# Variants of a minibinder against GreA

The target was the bacterial transcription elongation factor GreA.

Target sequence: MVNDDVLYLTPEGLQQIKDELENIRTVRREEIAQKLEIAIKQGDLKENADYHDAKEEQGLLEARARQLEDMLRRAKVIEKKGPSNIVQVGSTVTVSEDGYDEMETYTIVGALEANPAQGKISNESPIGRALLGATKGSTVNASTPQGQIAFTIHDIS

Starting binder sequence: GLTHKEQRKIAARIWQLLQDLIKALKRSEEETLKEHPGASRLARLIMSGIIAAEAAQSEIQNTFF

The two are predicted to dock like this:
Amino acid sequence: MVNDDVLYLTPEGLQQIKDELENIRTVRREEIAQKLEIAIKQGDLKENADYHDAKEEQGLLEARARQLEDMLRRAKVIEKKGPSNIVQVGSTVTVSEDGYDEMETYTIVGALEANPAQGKISNESPIGRALLGATKGSTVNASTPQGQIAFTIHDIS
Amino acid sequence: GLTHKEQRKIAARIWQLLQDLIKALKRSEEETLKEHPGASRLARLIMSGIIAAEAAQSEIQNTFF
């Protein structure tokens, strides 16, 4: 069973989170500290717009850092291992929507790595959830806010 | 009306435009912090815009995909 608290990531996705967090903890924090120091030297902190703005920027950066730390705690790294009999996170699935001849290809990924323009859909999305666990040749129904969509699975790789 | 497939194509296009905006905003934030240390309000607003655009991308996924 897929754990709803788990954030699935590729090794590359995990590294991007680590890099952003490190940038915040080092480069961005140093930059804010310098801005605060300069503003404090101006005096009158109550009416110091530079001080106020720097403090607010600091708050947003710290909130982003906490978000990234939470992602790291929930992260489960996956690597595509090859073809499977069932759709899993990391699978590439070739489907057709009932009523249409055109094939569509989706890769099931974690929410952070979703990119529907490249066919990468989240394991948490309606279509992603509907495809997970399905087998080649089966038909699944995705329940979206826009209605039910039926897909027939032609290939899993 | 639009079919589900047509809706997904439009949604994917919007998602990509949001991604392009996010990349531009992240680049602008980095440049602002390096070139104009006193522009903290602009940097803060750019960061807020990035957060909003990412939320919109998530909603697109949940609504159309």

The structures described here, and the effect of every sequence change, were inferred from computer predictions rather than measured.

## Design 1: A43I

Replacing A43 in the binder's second helix with isoleucine gave a better predicted binder. The alanine had only grazed target E57, whereas the larger, branched isoleucine rested against it. Although glutamate is charged at its tip, its stem offers nonpolar surface, and covering that surface probably explained the gain. Binder Q61 lost its contact with target P116, but A43I was carried forward, and this design became the parent for the next change.

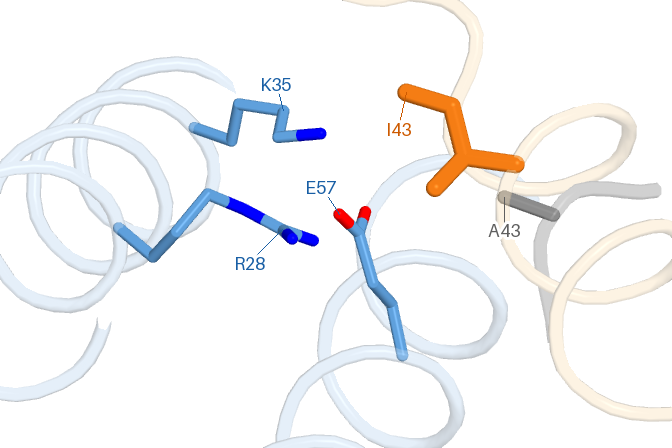
A43I near target R28, K35 and E57, with the old side chain in gray, the new one in orange and target residues in blue. Each close-up shows one of several predicted models, with close polar atoms joined by dashes; the discussion ignores those that don't recur across predictions.

## Design 2: I43K

With lysine at the same position, predicted binding was weaker than in the parent. A positive side chain might seem a natural partner for target E57, yet K43 found no lasting contact with the target. Nearby, binder L33 came away from target R28, and both the P37 backbone and S40 of the binder lost their hydrogen bonds to target K35. The site appeared to suit nonpolar bulk better than a flexible, charged chain, and I43 stayed.

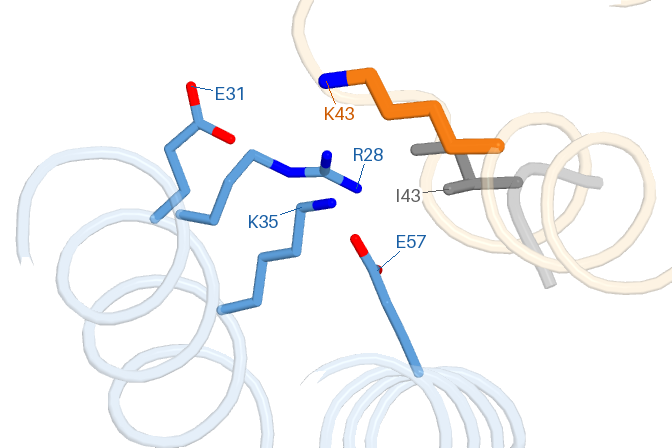
I43K, shown with target R28, E31, K35 and E57.

## Design 3: R44V

The change R44V, one residue further along helix 2, was favored by the calculation. Arginine had formed salt bridges with target D53 and E56. Valine gave these up and nestled against E56, E57 and L60 on the target helix, while binder R41 took up a salt bridge with E56.

Exposed salt bridges often contribute little, because their charges are already well served by water. Trading them for compact nonpolar contact, with a neighbor supplying a replacement ion pair, plausibly accounted for the improvement. The design carrying both A43I and R44V became the parent.

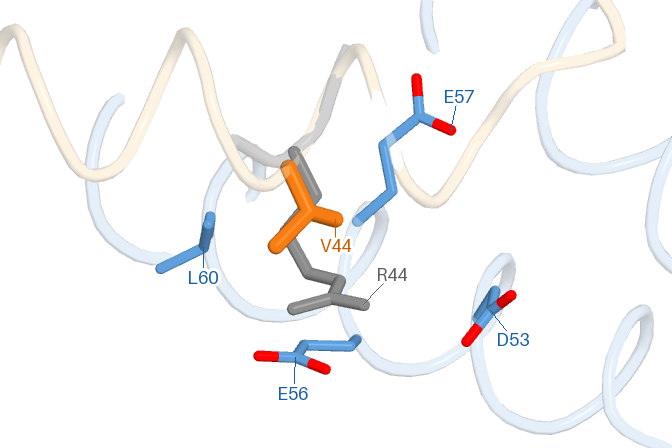
R44V beside target D53, E56, E57 and L60.

## Design 4: I43M

Methionine at binder position 43 left predicted affinity about the same. It lay against target E57 just as isoleucine had. Taken with the alanine and lysine variants, this suggested that the position called for a sizable nonpolar side chain, with some freedom in its shape. The parent kept I43.

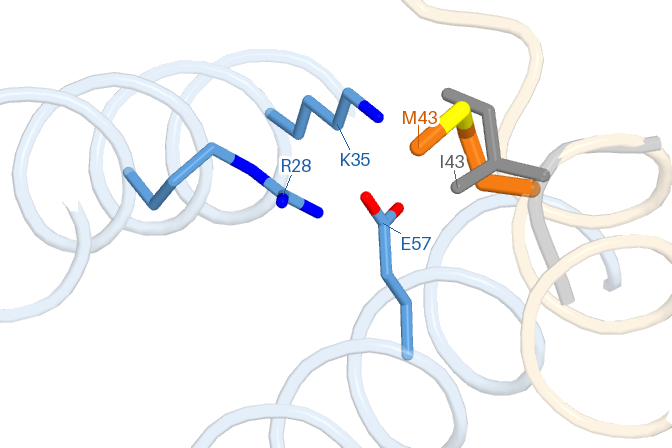
I43M with target R28, K35 and E57.

## Design 5: F64R

Changing F64, at the end of the binder's second helix, to arginine produced a far poorer predicted binder. In the parent, the phenyl ring leaned on Q146 in a target loop. The variant could not be placed on the target with confidence, so no contacts could be assigned to the arginine. The ring may have mattered for its target contact, for the binder's own structure, or for both. F64 was retained.

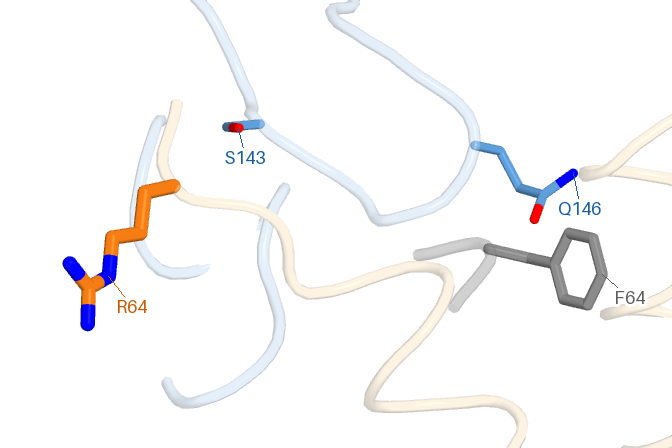
F64R laid onto the parent's pose, with target S143 and Q146.

## Design 6: M47D

Predicted affinity was lower when M47 in helix 2 became aspartate. Methionine had covered target L60 and L61, a hydrophobic patch, but the short aspartate scarcely reached L60. Binder S40 gained a contact with target E57, while binder E29 lost its salt bridge to target R28. The likely cost lay in uncovering the leucines and putting a charge beside groups that could not pair with it. The change was dropped.

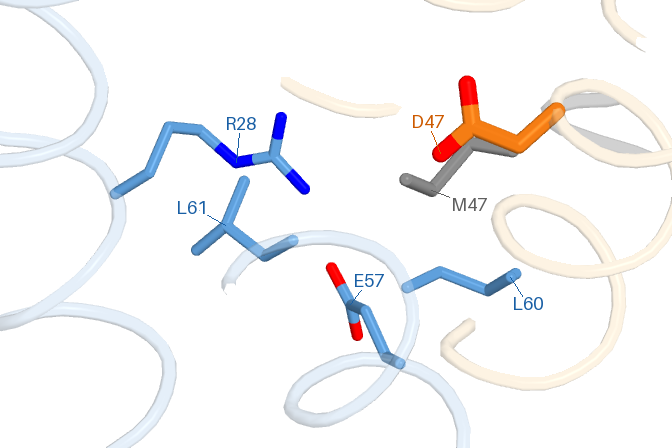
M47D among target R28, E57, L60 and L61.

## Design 7: T63N

The calculation was indifferent to T63N, near the end of helix 2. Threonine had sat against target Q146, and asparagine met the adjacent P145 instead. One small polar residue had replaced another on the same target loop, apparently an even exchange. The parent was unchanged.

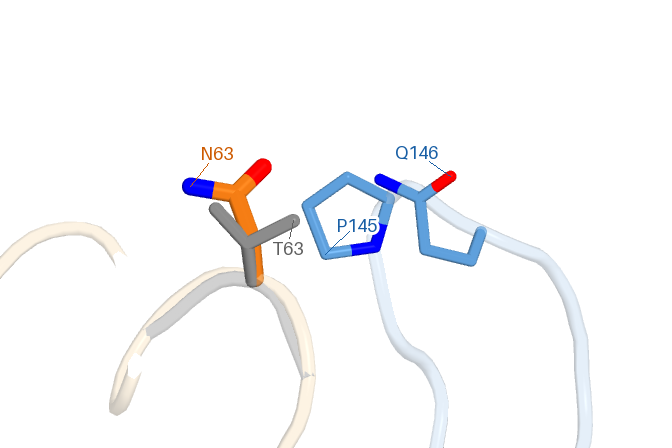
T63N next to target P145 and Q146.

## Design 8: T63S

Serine at binder position 63 gave a predicted binder on a par with the parent. Lacking threonine's methyl group, it only brushed target T144, P145 and Q146, and elsewhere binder K5 gained a salt bridge to target E104. Since both asparagine and serine were tolerated, the contact between T63 and target Q146 seemed to carry little weight. Threonine remained.

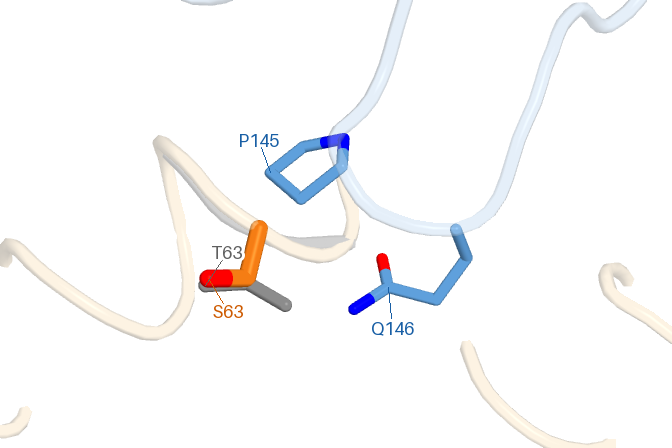
T63S alongside target P145 and Q146.

## Design 9: W15F

In the binder's first helix, W15F made no appreciable difference to predicted binding. Phenylalanine lay across the same target loop residues as tryptophan, A114, N115 and P116, and binder Q16 added a hydrogen bond to N115. The smaller ring appeared sufficient to cover this surface, but it offered no advantage and was not adopted.

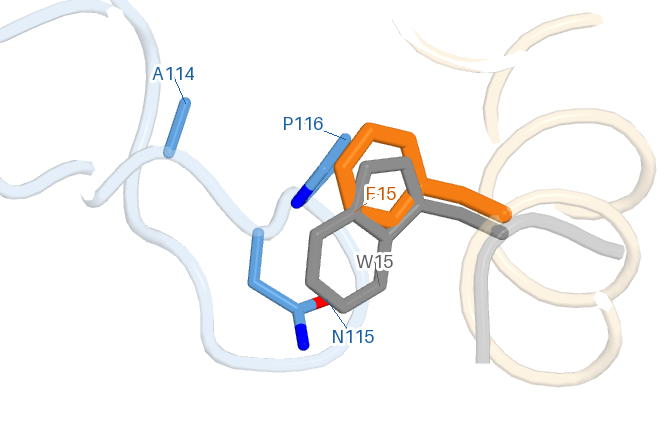
W15F against target A114, N115 and P116.

## Design 10: F65A

Predicted affinity held steady when the binder's last residue, F65, was cut back to alanine. The ring's contacts with target P116 and I121 disappeared, but the residue's backbone still formed hydrogen bonds to target S125 and to the backbone of I127. Binder Q7 also gained a hydrogen bond to target Q146.

Position 65 may therefore have contributed mainly through its main chain, which alanine preserved. A large side chain at an interface is not necessarily an important one. The parent kept F65.

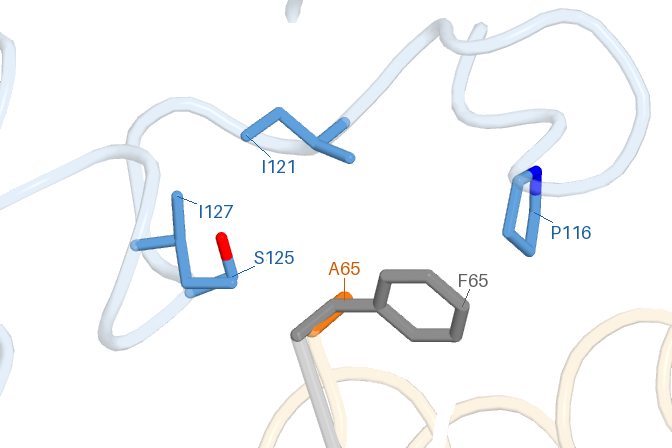
F65A with target P116, I121, S125 and I127.

## Design 11: R8F

The helix 1 change R8F was neither favored nor disfavored by the calculation. Arginine had made salt bridges with target E97 and E104 and a hydrogen bond to Y106. Phenylalanine replaced this polar network with a nonpolar contact to target I127.

The surroundings shifted too. The backbone of binder L2 formed a hydrogen bond to target Q146, and binder H4 settled against target E97 and hydrogen-bonded to it. Meanwhile, binder T63 and F64 left target Q146, and binder F65 left target I121. Gains and losses may have roughly canceled, and R8 was kept.

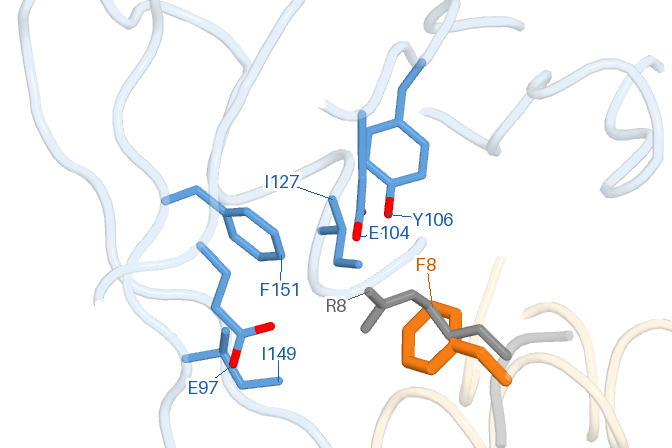
R8F surrounded by target E97, E104, Y106, I127, I149 and F151.

## Design 12: V44K

Lysine in place of binder V44 weakened predicted binding. It formed salt bridges with target D53 and E56, as the original arginine had, and still lay along E56 and E57. However, the contact with target L60 was gone, as was the salt bridge from binder R41 to target E56. Both long, positive residues had now fared worse than valine, suggesting that a close fit mattered more here than matching the target's charge. V44 stayed.

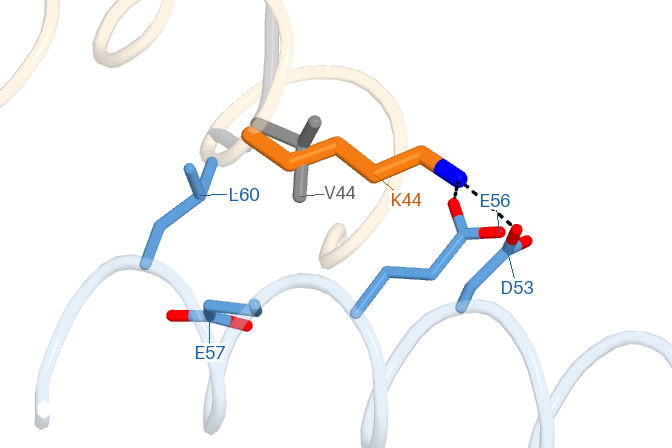
V44K near target D53, E56, E57 and L60.

## Design 13: K5R

Exchanging K5 for arginine, early in helix 1, yielded much the same predicted affinity. Lysine had paired with target E102 and touched E104. Arginine spread its salt bridges across target E97, E102 and E104 and also rested on Y100. The richer network brought no evident benefit, which the contacts alone did not explain, and the change was not carried forward.

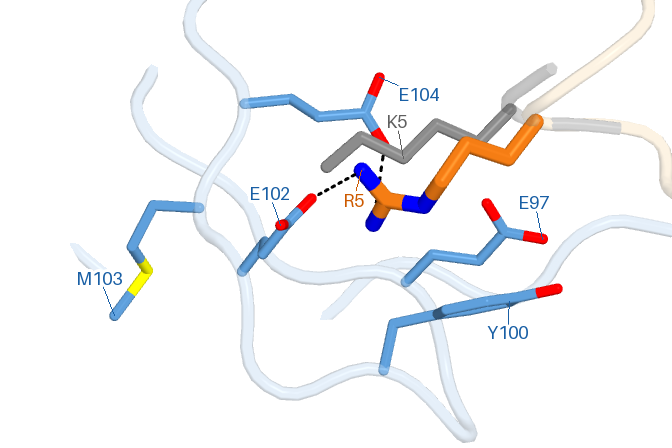
K5R with target E97, Y100, E102, M103 and E104.

## Design 14: K5H

Histidine at binder position 5 was also about neutral in the calculation. A hydrogen bond to target E102 replaced the salt bridge, and the contact with E104 persisted. Histidine is mostly uncharged at neutral pH, so the similar results for lysine, arginine and histidine suggested that a full positive charge was unnecessary here. The parent retained K5.

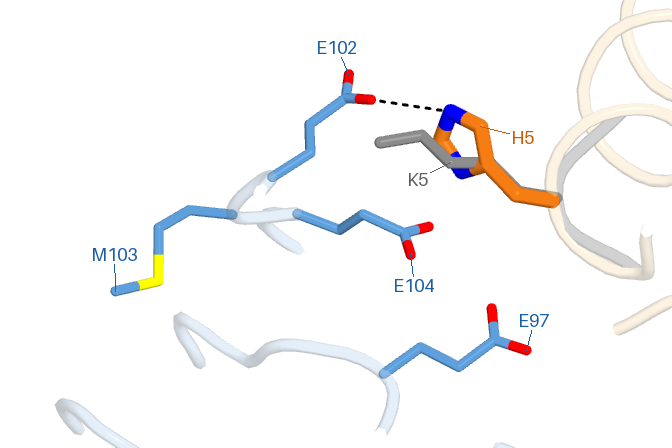
K5H beside target E97, E102, M103 and E104.

## Design 15: L33F

The design with L33F, late in helix 1, roughly matched the parent in predicted binding. Leucine had contacted target R28, while the broader ring extended over V27, R28 and E31. Binder P37 also came into contact with target E31. This wider coverage did not improve the prediction, perhaps because much of the added surface was polar. L33 was kept.

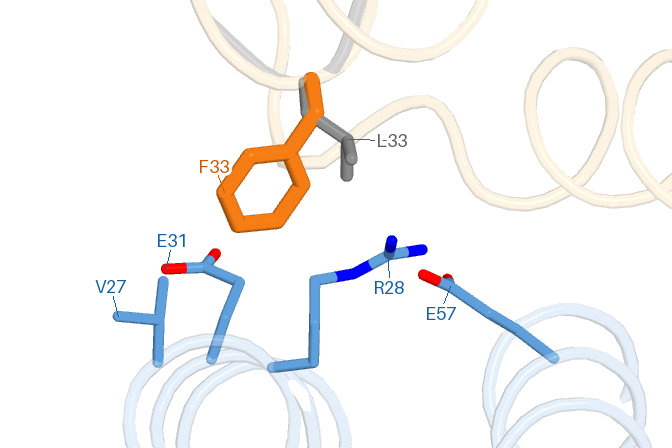
L33F shown with target V27, R28, E31 and E57.

## Design 16: E29S

Predicted affinity hardly moved with E29S in helix 1. The glutamate's salt bridge to target R28 was lost, and serine made no consistent contact in its place. Further away, binder K5 gained a salt bridge to target E104, binder R8 met target F151, and binder Q61 traded its contact with target A114 for a hydrogen bond to the A111 backbone. Binder T63 left target Q146, and binder F65 lost its backbone hydrogen bond with target I127.

The E29 salt bridge thus seemed dispensable, although these other shifts could have masked its contribution. The parent stood.

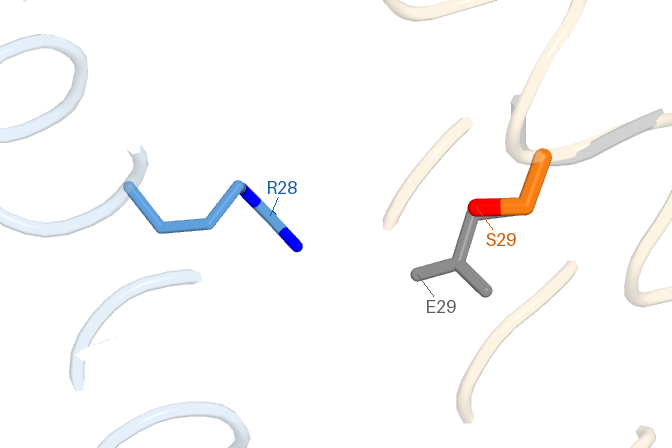
E29S and target R28.

## Design 17: S40E

The calculation disfavored S40E, near the start of helix 2. Serine's hydroxyl had hydrogen-bonded to both K35 and E57 of the target while sitting against D53. Glutamate touched K35 and D53 but made neither hydrogen bond. A hydroxyl can both donate and accept, whereas a carboxylate only accepts, and this one also brought negative charge near target D53 and E57. Either effect could have explained the loss. S40 was retained.

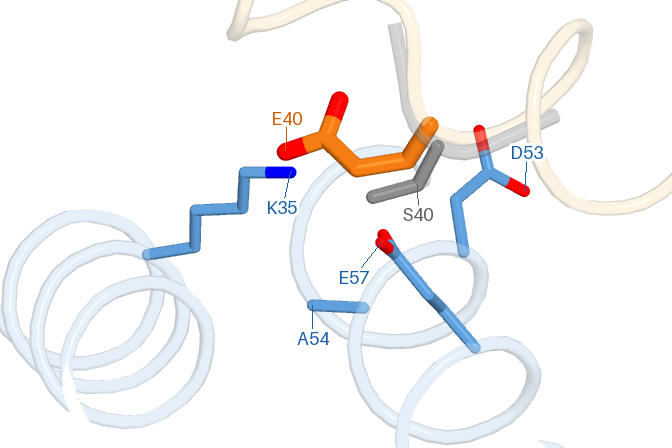
S40E among target K35, D53, A54 and E57.

## Design 18: V44M

Methionine at binder position 44 made a poorer predicted binder. It kept valine's contacts with target E56, E57 and L60 and even reached D53, but the neighboring binder residue I43 lost its hold on E57. Nonpolar character alone was evidently not enough. Arginine, lysine and methionine are all long, and each came with a missing contact at a neighbor, so valine may have been preferred because it filled its own site while leaving room for R41 and I43. The parent kept V44.

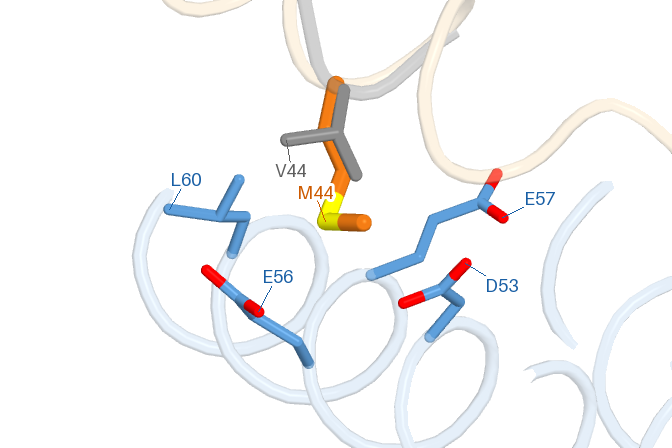
V44M against target D53, E56, E57 and L60.

## The final design: A43I and R44V

The best design overall was design 3, which combined A43I with R44V. It was a far better predicted binder than the starting sequence, and its interface was modelled with confidence.

Final binder sequence: GLTHKEQRKIAARIWQLLQDLIKALKRSEEETLKEHPGASRLIVLIMSGIIAAEAAQSEIQNTFF

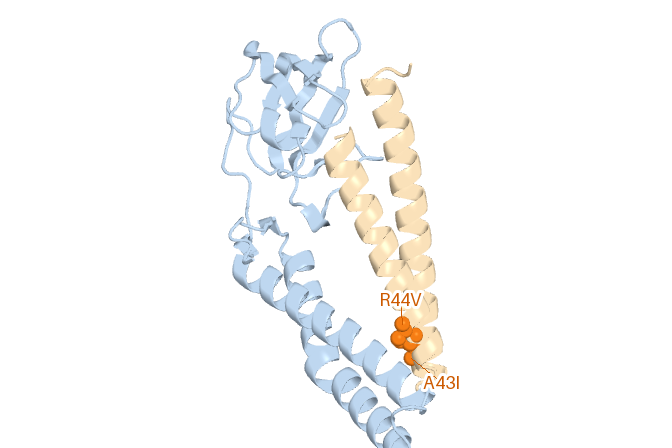
The whole final complex, with the target in pale blue, the binder in pale orange and the changed side chains, I43 and V44, as orange spheres.

## What the predictions favored against GreA

The clearest preferences lay where binder helix 2 met the target helix bearing D53, E56, E57, L60 and L61. Despite the acidity of this surface, the predictions favored nonpolar side chains at its center: isoleucine or methionine at binder position 43, compact valine at 44, and methionine at 47 over the two leucines. Beside them, a small hydroxyl at 40 linked target K35 and E57, and binder R41 supplied a salt bridge to target E56. Near the binder's C terminus, phenylalanine at 64 was strongly preferred to arginine, the only alternative tried.

Other binder positions were more permissive, at least when changed singly. Either aromatic ring served at 15, small polar residues served at 63, and position 65 kept its backbone hydrogen bonds without its ring. The changes at 5, 8, 29 and 33 altered contacts with little effect on predicted affinity.

The predictions argued against the charged replacements tried at 40, 43, 47 and 64, and against long side chains at 44, even those that formed salt bridges. They favored side chains that fitted their own patch of the target and let their neighbors stay in contact.